The target is eL30, a protein of the large ribosomal subunit in archaea. The site on it combines a helical surface with neighbouring loops and is rich in lysine and aspartate. The binder is a nanobody, numbered sequentially along its chain rather than by an antibody scheme.

Target sequence: MVPKKRSQSAMSSIDTSRKKIKEFDIDTNIKVAYKTGKIIYGKKQVLKELRQNPFKMLIIANNCPKELENQLNYYNSLMKNKLFIYKYKGSSWDLGLACAKPYMISVIGVIDSGDSDLLSLRAN

Starting nanobody: DVQLVESGGGLVQPGGSLRLSCAASESIFSTHPPAWYRQGPGEQRELVAVIFLDGDIAYADSVKGRFTISRDNAKNMVYLLMSNLRPEDTAVYYCNRLKGGPWGQGTQVTVSS

The predicted pose of the binder on its target:
């Protein structure tokens, strides 16, 4: 077996870019997920549920507080880093709007992606 | 097995309009949100528009304000009205339910001057 090299990472990055000629429409997929699946919103609820680990993935805002990100990574390390955490390009304000909530949201947990393609982000 | 027949595609100039139709052989949209997808040259199939079961609608960002999805429950039909068409809208258009399959033949939309 040939060990993975840094040049392999560059090739993976190129392949990912080519497959996304059009950007993945994450805001639409978040809406599909909460309309047809199940999403947990916010720091308190996500951290409360993490001990049972019902999540298929997490989405965190670009400005997610470092302390919260550290807590999430700590829990993930206890799960052998099997929990996929996707970093949303927008702020917590933008993530709140994507979830149709009138408040800022730093993290959401996807329990059931429903009919969305959110879980395709994990295939990278 | 559900059969899906898309129609209404064609060749149109930029800024033009087309109305796509989707006929389903069975009533699948009462339990699954009807949706339109498209696949352009060298691209993966992408969601364009959907009507959720509660009547709410979502559009891909690239088509918001230009495309309108609608349905006729009595006829088991789903439509896509496309306005102000651009060359980048060129694709084969498919109807289905969300996260659907199997797929019909689709209908080709070509936007070219």

All structures and effects on binding here are computed, so treat them as plausible guesses rather than measurements.

At the start, the binder's CDR2 lies against target Thr28, Lys31, Val32, Lys35 and Thr36, while its CDR3 meets target Asp115. Framework residues Glu43 and Glu46 form salt bridges with target Lys22. Each design is built on and compared with the reference, meaning the best design so far.

## Design 1: F52V/K99Y

The predicted interface for F52V/K99Y is far worse than that of the reference. Binder Phe52 in CDR2 rests against target Lys31, Val32, Lys35 and Thr36, and binder Lys99 in CDR3 against target Asp115. With the ring and the positive charge both gone, the nanobody has no reliable placement. This pair alone cannot tell us which edit is responsible, and neither is kept.

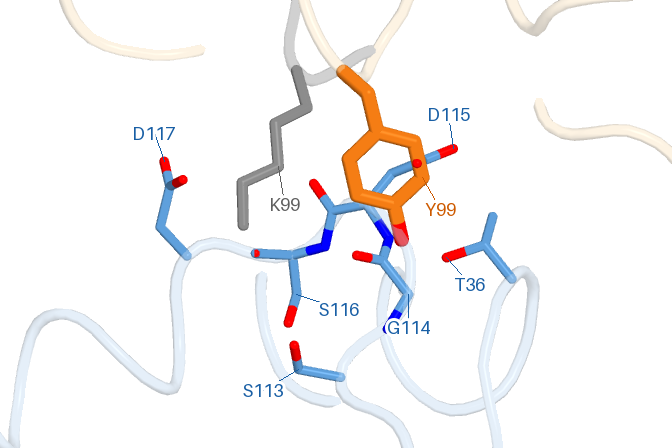
K99Y laid onto the reference pose, with the old side chain gray, the new one orange and target residues, including Asp115 and Asp117, blue. These views use one predicted model apiece and draw its polar contacts as dashes; the description keeps to bonds found in a majority of the models.

## Design 2: G101V

Consider G101V, which tends to leave predicted binding alone. Neither glycine nor valine at this CDR3 position makes lasting contact with the target. A salt bridge appears between binder Lys99 and target Asp117, but brings no clear overall gain, so Gly101 stays.

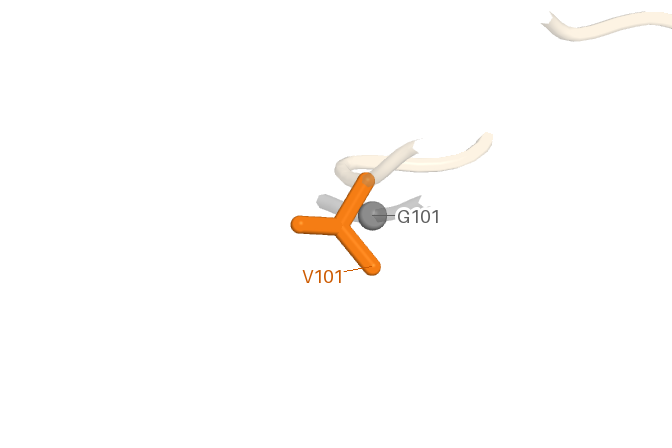
G101V, with no target residue near enough to draw.

## Design 3: F52I

Note on F52I: predicted binding goes down sharply. Isoleucine is still hydrophobic, yet no dependable bound arrangement emerges. The likely reason is shape: a flat ring can cover target Val32 and the hydrocarbon stems of the nearby lysines in a way that a smaller, branched side chain cannot. Phe52 stays.

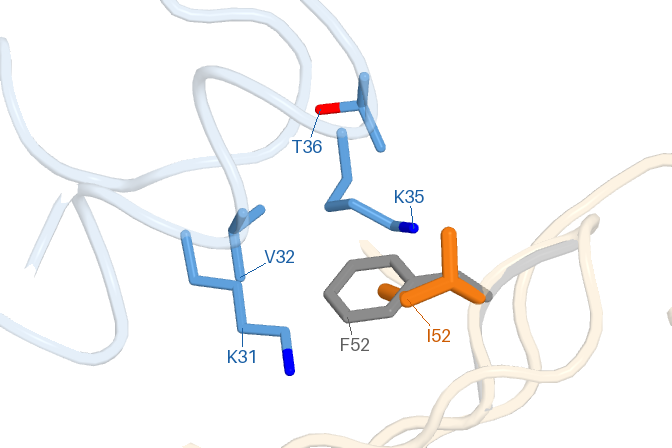
F52I laid onto the reference pose, beside target Lys31, Val32, Lys35 and Thr36.

## Design 4: F29L

The modelled interface for F29L is about equal to that of the reference. This CDR1 position has no consistent target partner before or after, which probably explains why its ring is dispensable. The edit is not carried forward.

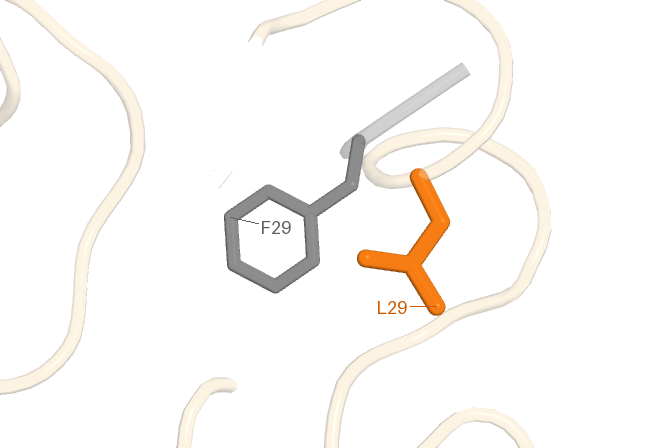
F29L, with no target residue in drawing range.

## Design 5: L98K

Consider L98K, which is predicted to worsen binding greatly. Binder Leu98 in CDR3 sits against target Asp115, so lysine might look like a natural salt-bridge partner, but the variant finds no convincing pose. Leucine may supply a snug nonpolar fit that a flexible, strongly hydrated lysine cannot. Leu98 is retained.

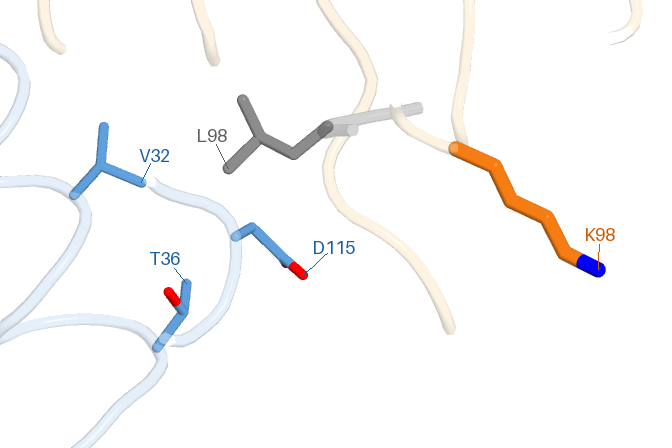
L98K laid onto the reference pose, near target Val32, Thr36 and Asp115.

## Design 6: F52N/D54W

Note on F52N/D54W: expected binding drops steeply. The binder trades its Phe52 ring for a small amide, and its Asp54, which pairs with target Lys35, for a bulky neutral group. The resulting complex is too uncertain to read contacts from. Lost packing, lost charge pairing or both could be the cause, and the edits are dropped.

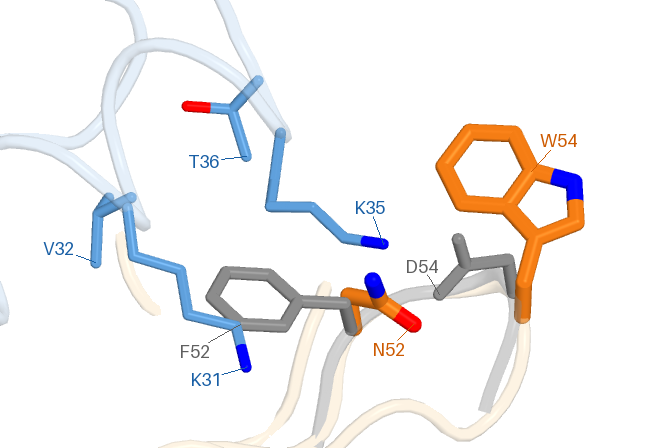
F52N/D54W laid onto the reference pose, with target Lys31, Val32, Lys35 and Thr36.

## Design 7: A58Y

The computed interface for A58Y is much worse than that of the reference. The methyl group of binder Ala58 in CDR2 tucks against target Lys31, whereas the tyrosine variant cannot be placed reliably. There is probably too little room for a ring. The starting nanobody remains the reference.

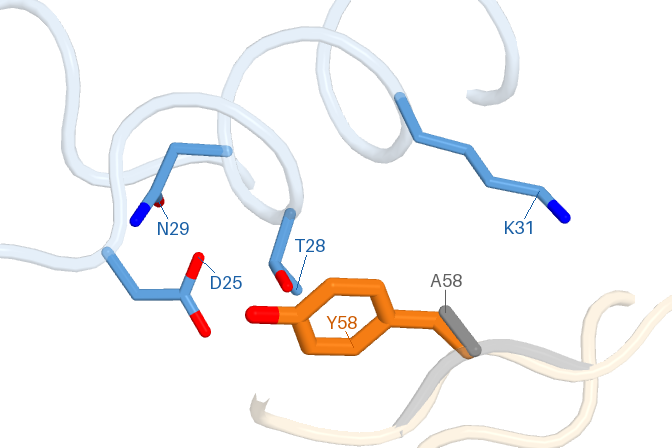
A58Y laid onto the reference pose, near target Asp25, Thr28, Asn29 and Lys31.

## Design 8: H32N/Y59T

Consider H32N/Y59T, which improves predicted binding. Binder position 32 in CDR1 has no persistent target contact with either side chain. In CDR2, Tyr59 makes a backbone hydrogen bond to target Thr28, while Thr59 only grazes that residue. Elsewhere, binder Glu43 gains packing against target Lys20. These shifts do not clearly explain the gain, and neither edit can be credited alone. Both enter the new reference.

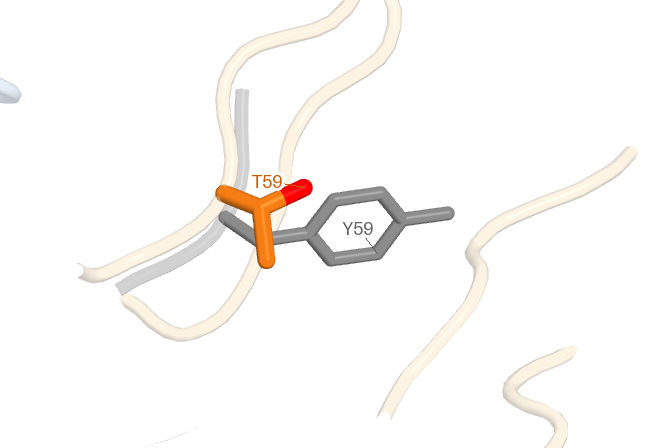
Y59T, with no target residue close enough to show.

## Design 9: D56W/K99Y

Note on D56W/K99Y: modelled binding falls a long way. Binder Asp56 in CDR2 forms salt bridges with target Lys31 and Lys35, and binder Lys99 lies against target Asp115. With aromatics at both positions, no trustworthy pose remains. Removing complementary charge from two patches is a plausible cause, though the effects are not separated here. Neither edit is kept.

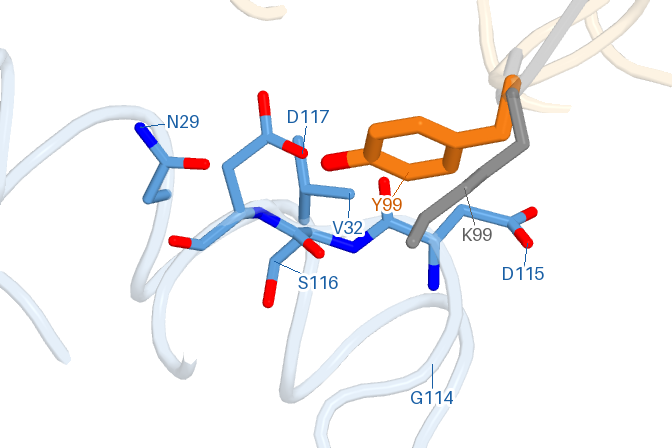
K99Y laid onto the reference pose, with target residues including Val32, Asp115 and Asp117.

## Design 10: I57T

The predicted interface for I57T is roughly level with that of the reference. Isoleucine and threonine at this CDR2 position both make a backbone hydrogen bond to target Lys31. A main-chain contact can survive a side-chain swap, which probably accounts for the tolerance. The reference keeps Ile57.

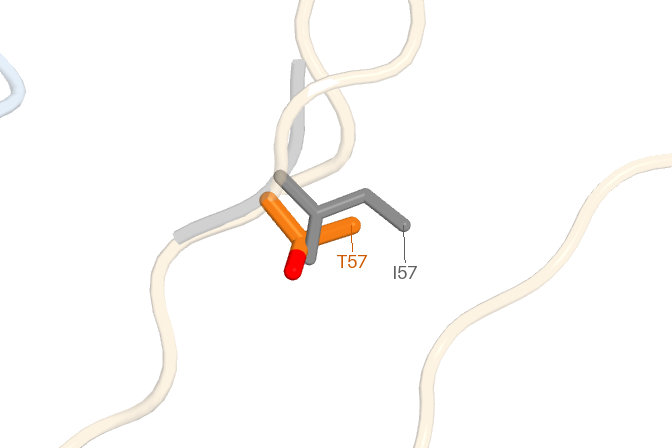
I57T, shown without any target residues.

## Design 11: P33N

Consider P33N, which is expected to improve binding. Binder Pro33 in CDR1 has no regular contact with the target, while Asn33 brushes target Thr36 and Asp115. An amide suits those polar neighbours, and removing proline may also let the loop settle differently, but such light contacts leave the cause uncertain. The edit joins the reference.

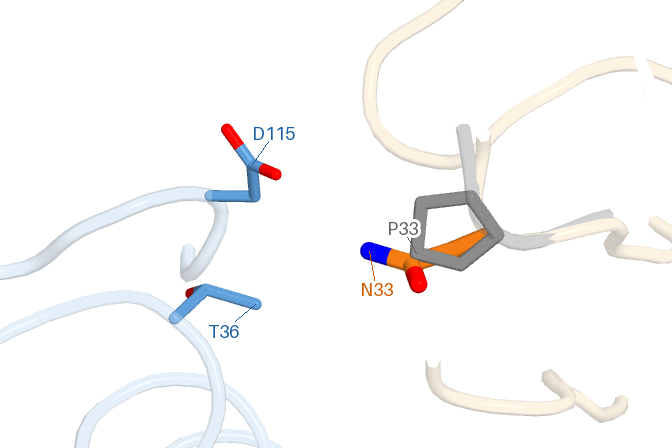
P33N, with target Thr36 and Asp115.

## Design 12: F52W/D56E

Note on F52W/D56E: computed binding goes down heavily. Both edits preserve chemical class while adding size, yet the binder loses its well-defined position on the target. The fit of binder Phe52 and Asp56 around target Lys31 and Lys35 may depend on exact dimensions, although either edit could be to blame. Both are discarded.

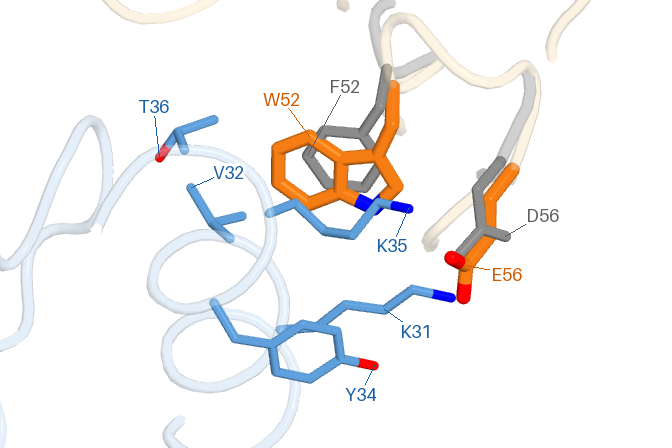
F52W/D56E laid onto the reference pose, beside target Lys31, Val32, Tyr34, Lys35 and Thr36.

## Design 13: K99Y

The modelled interface for K99Y alone is far worse than that of the reference. Binder Lys99 contacts target Asp115, and the tyrosine variant has no credible pose, suggesting that this acidic patch prefers a slender, positive side chain. The edit could by itself account for designs 1 and 9, though that does not clear its partners there. Lys99 stays.

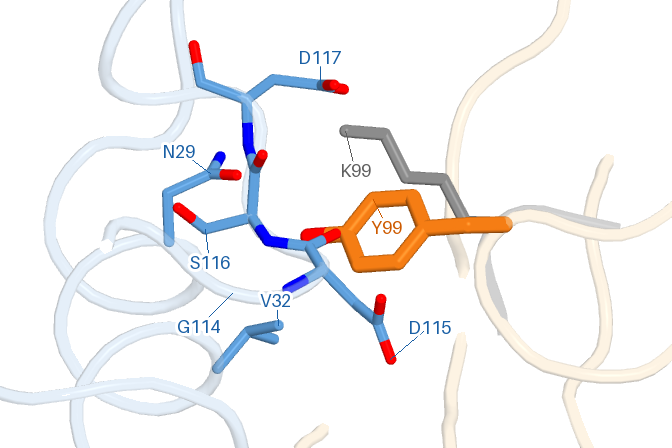
K99Y laid onto the reference pose, near target residues including Asp115, Ser116 and Asp117.

## Design 14: F52K/T59I

Consider F52K/T59I, which severely worsens predicted binding. Binder Phe52 is closely packed against the target helix, whereas Thr59 makes only light contact with target Thr28. The variant gives no reliable complex. A lysine facing target Lys31 and Lys35 invites repulsion, making F52K the likelier culprit, but it is not tested alone. The reference is unchanged.

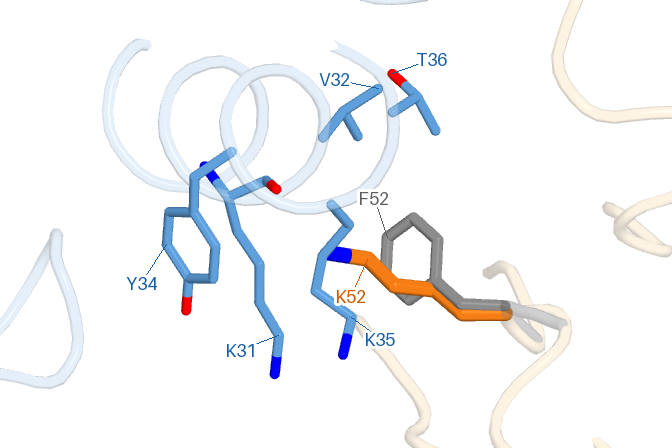
F52K laid onto the reference pose, with target Lys31, Val32, Tyr34, Lys35 and Thr36.

## Design 15: P34A

Note on P34A: predicted binding goes up. Neither proline nor alanine at this CDR1 position holds a target contact, and binder Phe52 actually loses its packing against target Lys31. The contacts therefore do not explain the gain, though a less constrained backbone is one possibility. The edit is carried forward.

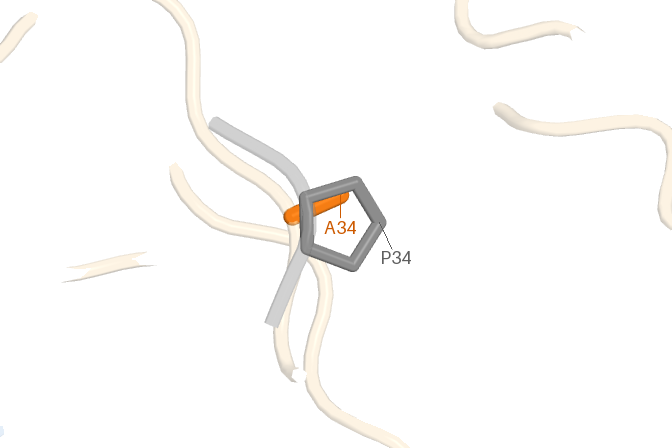
P34A, with no target residue near enough to appear.

## Design 16: F52M/D56E

The computed interface for F52M/D56E is much worse than that of the reference. There, binder Phe52 rests on target Val32 and Lys35, and binder Asp56 bridges target Lys31 and Lys35. After the edits, the placement is too doubtful to assign contacts. The more flexible methionine and glutamate may hold this geometry poorly, but their effects cannot be separated. Neither is kept.

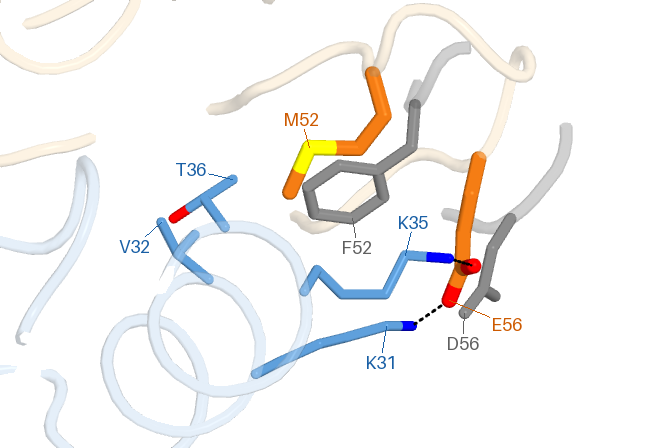
F52M/D56E, with target Lys31, Val32, Lys35 and Thr36.

## What the predictions favor

The best overall is design 15, which carries H32N/P33N/P34A/Y59T. It has a confidently modelled interface and is predicted to bind far better than the start.

Final nanobody: DVQLVESGGGLVQPGGSLRLSCAASESIFSTNNAAWYRQGPGEQRELVAVIFLDGDIATADSVKGRFTISRDNAKNMVYLLMSNLRPEDTAVYYCNRLKGGPWGQGTQVTVSS

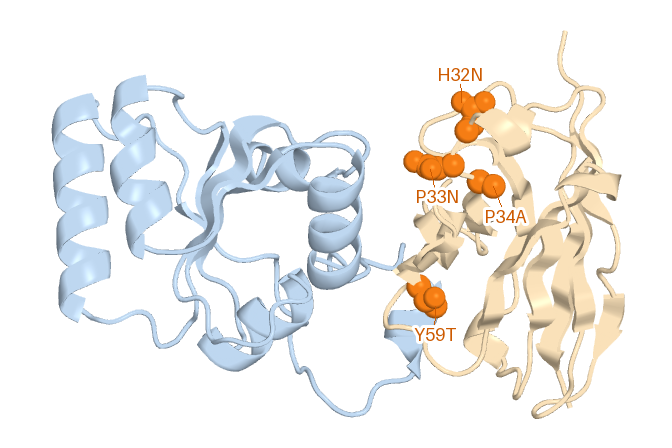
The whole final complex, with the target pale blue, the binder pale orange and side chains that differ from the start as orange spheres.

Along the target helix, the predictions favor binder Phe52 against target Val32 and Lys35, a small Ala58 against target Lys31, and aspartates at binder positions 54 and 56 to pair with the lysines. The case for those aspartates is less direct, since neither is edited alone. Binder Ile57, Thr59 and Asp61 add backbone hydrogen bonds to target Lys31, Thr28 and Asp25 in the final model.

Beyond that core, binder Glu43 and Glu46 pair with target Lys22. The target's acidic patch is best served by a nonpolar Leu98 and a positive Lys99 on the binder, both against target Asp115, with the lysine also bridging to target Asp117.

The predictions argue against replacing binder Phe52, adding bulk at 58, putting lysine at 98 or trading the charged contacts for aromatics. They favor keeping those anchors and adjusting their surroundings, with asparagine and alanine replacing the CDR1 prolines at 33 and 34, and Asn32 and Thr59 taken as a pair.